The target was a TetR family transcriptional regulator from Rubritalea, possibly just one domain of it.

Target sequence: MNRDSEISLEATDRRSRKREEKRQTIIAAAERIFHEKDLSHISMEEIAREADVAAGTLYNYFPGKEALFLEVFVNKLTPLFDEALAEWESDAPFKEKLRLVVNLHMSFIHSHKGFYEFLMTLGQPDFTAPGPFTGLVELCEGYLTRQTRAFERAQKSGEISNTLSPKFLARALRSLCWGMATEAVNRRKTQDLDSEVEPILELFWKGITQ

Starting minibinder: SRLDRLLRSYYRLLSRNFSPRLADTFYRFVRAKLRRHREESDDDDDDDEEDSIRLAVRYFFNFLRFILYFFF

Here is the predicted structure of the unmutated complex.
């Protein structure tokens, strides 16, 4: 290949890195605004001002605030799941594992209430049809399997009762926490979620120990 | 196109944060749904890229809500 082709490739690579850097700057600006305000009260112009770009430039990267909001939210989920799995698989006493995991999720919702509130405005989707969510189910089953093993090990060690299946107990914990979080968001009382960690833990712990 | 860039962005996001297999499955799903949407519309404004973008974003948000439920 001649010199002109090599120069063109390097220029293309440089433009791609520069575009990605600008994109990340916009995401960081959006994250600051989404932390402070409801998505419904935020405009693309406001995000553009925070990112120090023209509104037209912003639209070249993101078709709307919902698309931008989604990317911010996904980036925050991965550390949450990684930390929860590490705790489930740790050597900590099982009650402390429960406390940390419940606290992780409740604190996440409290700190990101705008994200959670927006998700709840989408209505109640019916995910019963299999189809294209097969890969998602596989991801969730990996987490669910490792969570269930933590319950199973706690039963074998005698830390908790072995009268109910570990899969049922894991599902019961998720259902309880999801229900409390959903109700808090629907009633706009997400500030109470952090204070509910210990009552939820106490209720659940009594149910899984004699 | 704006739609193509958005879907590739979502593909990279899902692949980086979860897995390439999941990203491919979701990408194929959204493409199929967008194709059927255009065919069912069958009118003069079936080129509206804004409608396709809006639908793609909505499918992706529902996908995330499903994930969040299972990772409590």

All structures and changes in binding described here were computed predictions, and none was checked by experiment.

The first trial changed the binder's R to I at position 2 and N to L at position 17, both in helix 1. The starting design had no reliable pose from which to read contacts. The pair was flagged for a predicted affinity loss. The variant could not be placed either, leaving the loss unexplained, and the starting design remained the parent sequence.

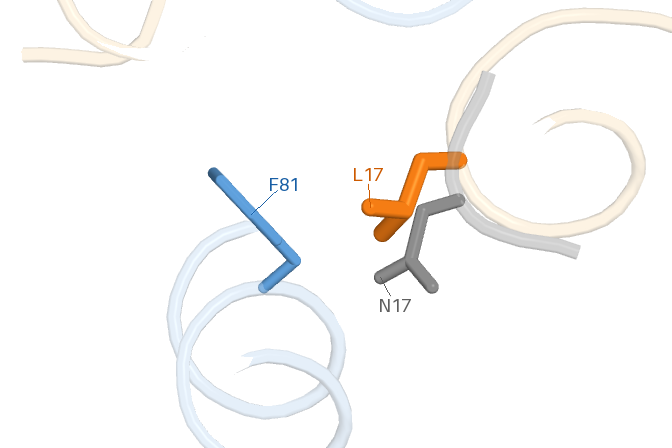
N to L at position 17 near target F81, with the old binder overlaid on the new pose, the old side chain gray, the new one orange and target residues blue. Throughout, dashed lines are the polar contacts of just the one model drawn; the text counts only contacts that most of the models share.

Trial 2 changed F to Y at position 72, the binder's last residue, whose contacts were likewise unknown. In terms of predicted binding, this was a step backward from the parent sequence, and it was dropped. No dependable pose showed why.

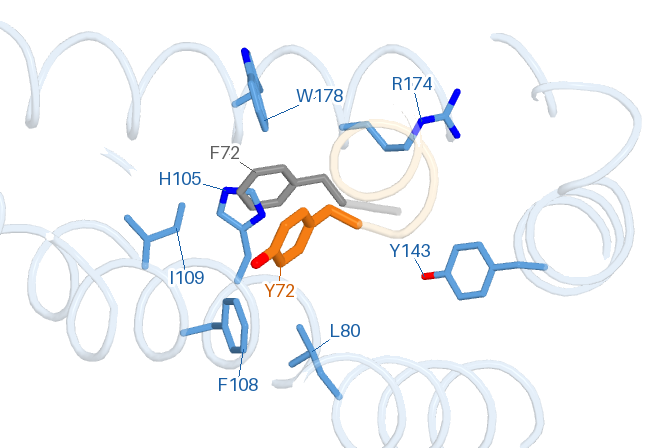
F to Y at position 72, among target H105, I109, Y143, R174 and W178.

Trial 3 changed T to E at position 25 in helix 2, where the threonine had no assignable contacts. The binder bearing it was predicted to stick far better, and became the parent sequence. A well-defined pose emerged, with E25 lying against target F133 and T134 and hydrogen bonding to the T134 side chain and the backbone of T134 and G135. The longer, charged side chain probably anchored the binder at the start of this target helix, where free backbone NH groups suit a carboxylate.

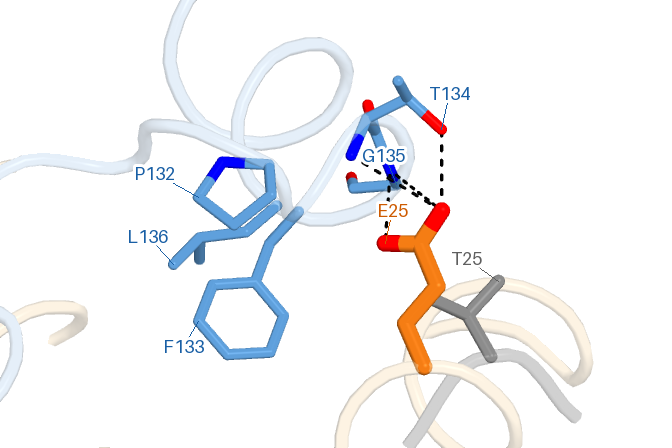
T to E at position 25, beside target F133, T134 and G135.

Trial 4 changed F to R at position 72. The phenylalanine had nestled among target H105, I109, R174, C177 and W178, its backbone hydrogen bonded to Q147. Predicted binding went down sharply, and the substitution was discarded. The pose became uncertain, plausibly because a positive charge suited neither this largely nonpolar pocket nor nearby target R174.

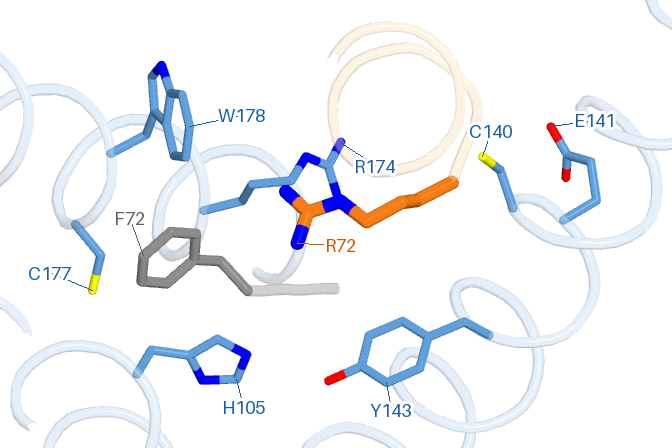
F to R at position 72, overlaid on the earlier pose, with target H105, R174, C177 and W178.

Trial 5 changed E to L at position 25 and L to F at position 64 in helix 3. The glutamate had bonded to target T134 and G135, and the leucine had touched target F73 and V74. The pair was predicted to hinder binding and was not kept. L25 made no stable contact, F64 additionally reached target L70, and helix 1 traded several contacts. The lost glutamate bonds were a likely cause, though F64 may have contributed.

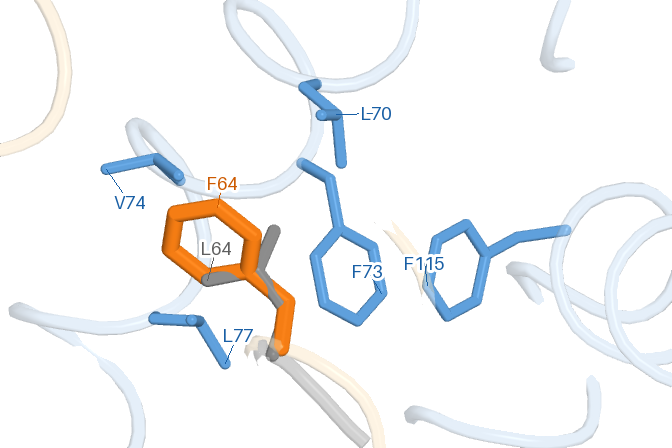
L to F at position 64, with target L70, F73 and V74.

Trial 6 changed F to W at position 29, a helix 2 residue resting against target F127 and F133. Carrying it, the binder was expected to attach about as firmly, so the parent sequence stood. W29 kept only the F133 contact, while binder F18 gained target L77. The larger ring apparently offered no net benefit.

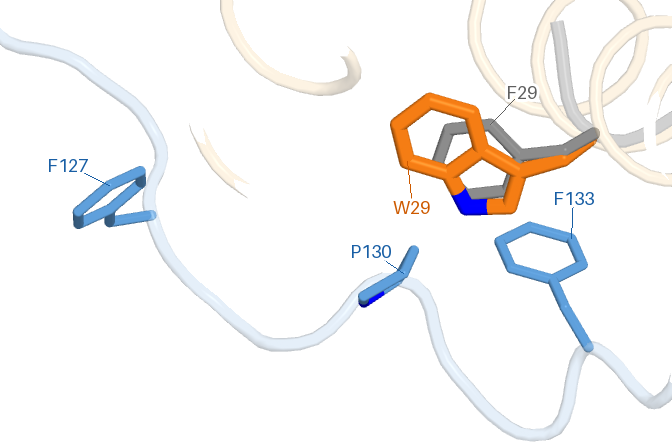
F to W at position 29, with target F127, P130 and F133.

Trial 7 changed R to H at position 12, E to P at position 25 and R to Y at position 58. R12 had sat near the like-charged target R23, E25 had held target T134 and G135, and R58 had touched target L122 and bonded to its backbone. The set was flagged for a predicted affinity loss and dropped. No trustworthy pose remained. Proline lacks the carboxylate and can distort a helix, but its share of the loss was not isolated.

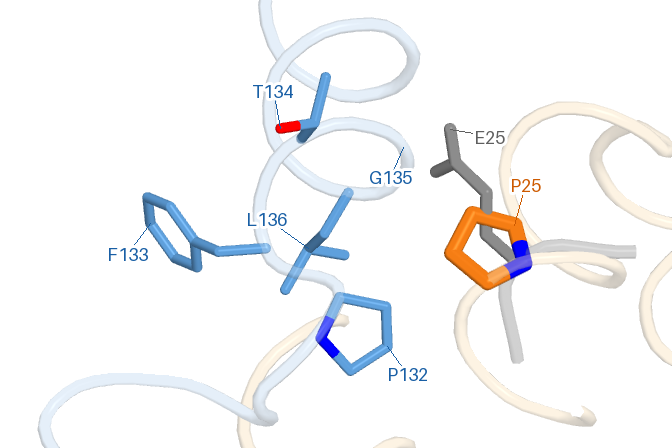
E to P at position 25, with target F133, T134 and G135.

Trial 8 changed L to Y at position 6, F to Y at position 26 and F to M at position 29. L6 had touched target P63 and A67, F26 had grazed target F133, and F29 had met target F127 and F133. For predicted binding, this was neither a clear gain nor a loss, and the parent sequence stayed. Y6 added a hydrogen bond to target E66, Y26 had no lasting contact, and M29 kept only F133. Elsewhere, helix 1 gained contacts and E25 lost its bond to the target T134 side chain, so the effects may have cancelled.

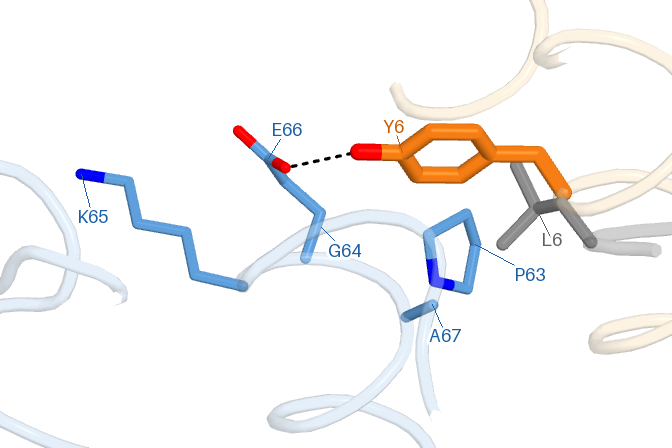
L to Y at position 6, with target P63, E66 and A67.

Trial 9 changed E to L at position 25, which faced target F133 to G135, and V to I at position 57, which touched target E66 from helix 3. This binder was predicted to stick far worse than the parent sequence and was set aside. It had no settled pose. Removing the carboxylate again seemed a likely cause, although the isoleucine was not tested alone.

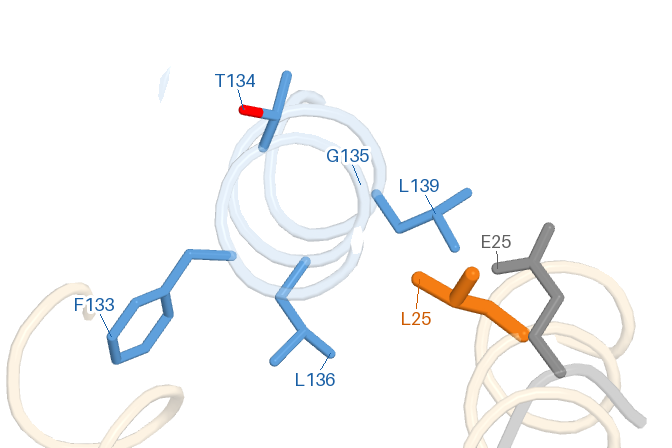
E to L at position 25, with target F133, T134 and G135.

Trial 10 changed E to I at position 25, the partner of target T134 and G135, and N to Q at position 62, which touched target P125 from helix 3. Computed binding went down, and the pair was rejected. The binder could not be reliably placed, perhaps because isoleucine's side chain cannot hydrogen bond.

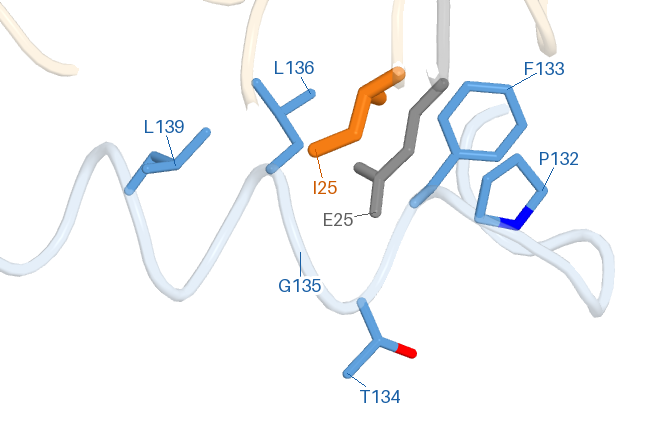
E to I at position 25, with target F133, T134 and G135.

Trial 11 changed R to E at position 2, F to L at position 60 and L to Q at position 64. R2 had bonded to the backbone of target P63, while F60 and L64 together covered target L70, F73 and V74. The set was predicted to hinder binding severely and was discarded. No clear pose survived. Polar glutamine may have suited that hydrophobic patch poorly, but the three effects could not be separated.

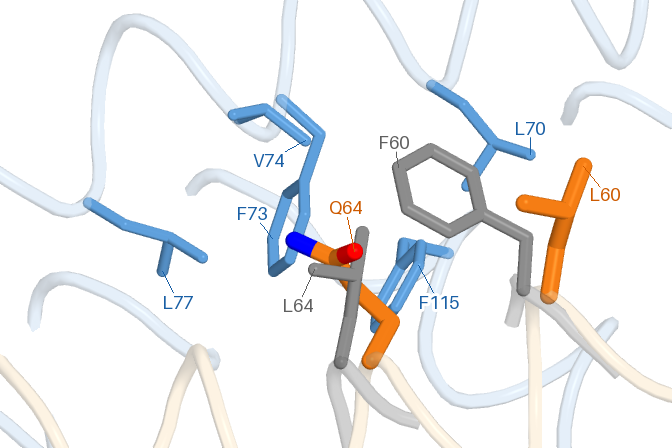
L to Q at position 64 and F to L at position 60, overlaid on the earlier pose, with target L70, F73 and V74.

Trial 12 changed Y to F at position 10 in helix 1 and F to A at position 61 in helix 3. Y10 had touched target L70, and F61 had pressed against target F69, L70, F115, F118, L119 and L122. Carrying both, the binder was expected to attach more firmly, and became the parent sequence. F10 had no consistent contact, and A61 retained only target L70 and F118. Although two contacts were lost elsewhere, binder S9 gained a hydrogen bond to target R23, and binder L13 and F18 reached target V74 and L77. Less bulk may have let the helices settle better, though neither substitution was tested alone.

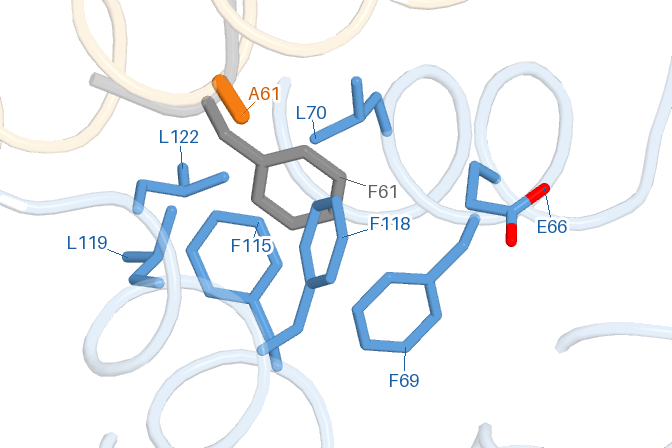
F to A at position 61, with target F69, L70, F115, F118, L119 and L122.

Trial 13 changed N to Q at position 62, F to L at position 70 and F to M at position 71, all in helix 3. N62 had touched target L122, P125 and F127, and F70 had touched target C140 and R174. F71 had lain against target F81, L139 and Y143, its backbone bonded to H105 and Y143. The set was flagged for a predicted affinity gain and joined the parent sequence. Q62 bonded to the backbone of target G123, the backbone of binder L70 bonded to target R174, and M71 added target C140 to its predecessor's packing partners but lost the backbone bonds. Slimmer, flexible hydrophobic side chains may have fitted better, but the credit belonged to the set.

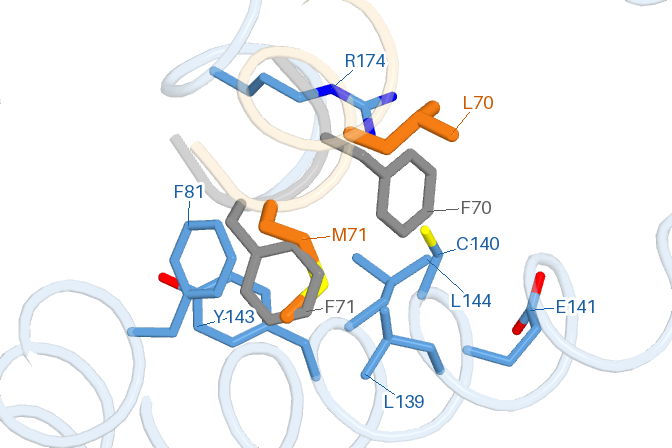
F to M at position 71 and F to L at position 70, with target F81, L139, C140, Y143 and R174.

Trial 14 changed F to M at position 72, in the pocket of target H105, I109, R174, C177 and W178. In terms of predicted binding, it was about level with the parent sequence and was not adopted. M72 kept all those partners except I109, and its backbone bonded to target Y143. Given the tyrosine and arginine results, nonpolar character seemed to matter more than an aromatic ring.

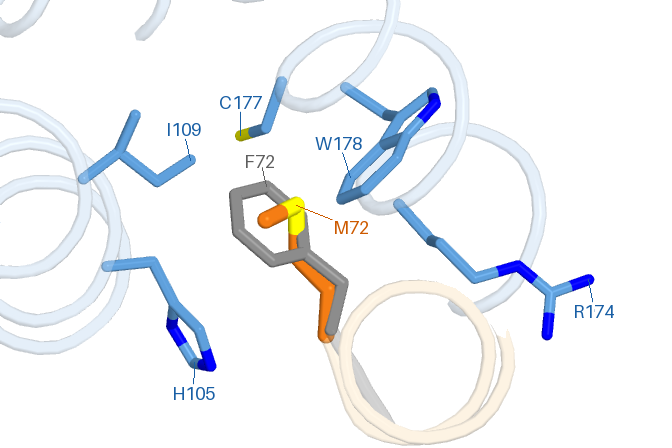
F to M at position 72, with target H105, I109, R174, C177 and W178.

Trial 15 changed Y to R at position 69, which leaned on target R174 and W178 from helix 3. This binder was predicted to stick about as well as the parent sequence, which was retained. R69 touched only W178, suggesting that the tyrosine's contact with R174 contributed little.

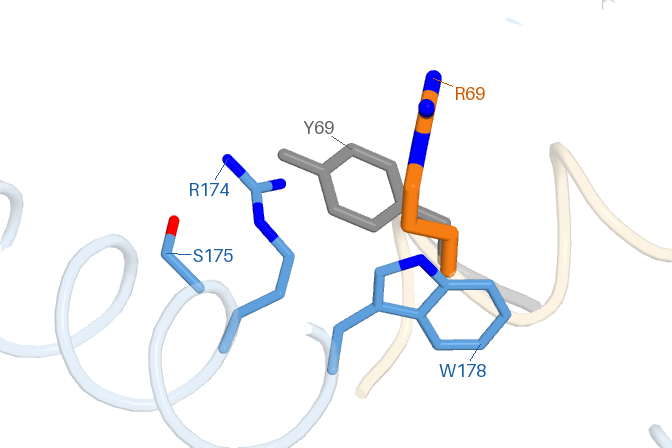
Y to R at position 69, with target R174, S175 and W178.

Trial 16 changed only E to F at position 25, where the glutamate still bonded to target T134 and G135. Predicted binding went down, and the parent sequence stood. F25 touched target P132, G135, L136 and L139 without hydrogen bonds, and binder R21 lost its salt bridge to target E138. The new contacts apparently could not replace those polar interactions.

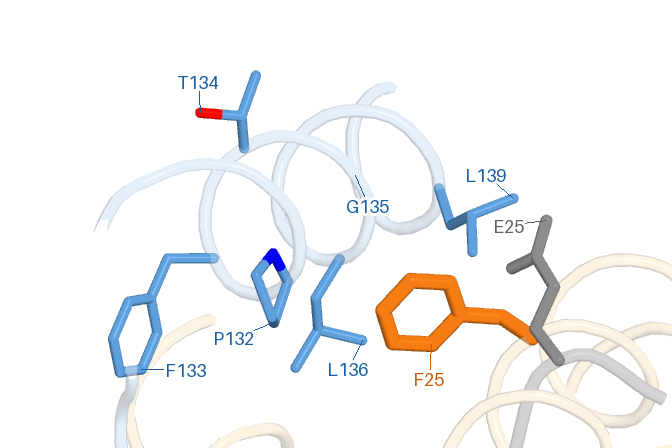
E to F at position 25, with target P132, G135, L136 and L139.

The best design came from trial 13 and was predicted to bind far better than the start, in a well-defined pose. Its new residues were F10, E25, A61, Q62, L70 and M71.

Final sequence: SRLDRLLRSFYRLLSRNFSPRLADEFYRFVRAKLRRHREESDDDDDDDEEDSIRLAVRYFAQFLRFILYLMF

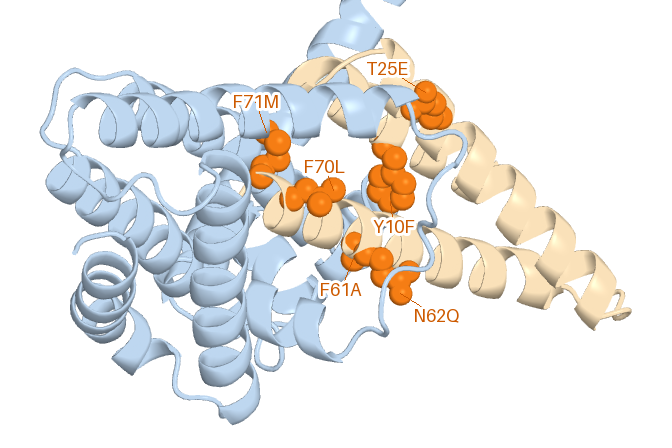
The final complex, with the target pale blue, the binder pale orange and side chains that differ from the start as orange spheres.

Above all, the predictions favored glutamate at binder position 25, hydrogen bonded to the backbone of target T134 and G135. They also favored a nonpolar F or M at position 72, in the pocket by target W178. Helix 3 carried much of the remaining interface, with hydrophobic residues at 60 and 64 covering target L70, F73 and V74. Bigger was not always better: A61 was favored together with F10, and L70 and M71 together with Q62, while positions 6, 26, 29 and 69 tolerated the replacements tried. The predictions argued against nonpolar residues or proline at 25, arginine or tyrosine at 72 and, less certainly, a polar side chain at 64.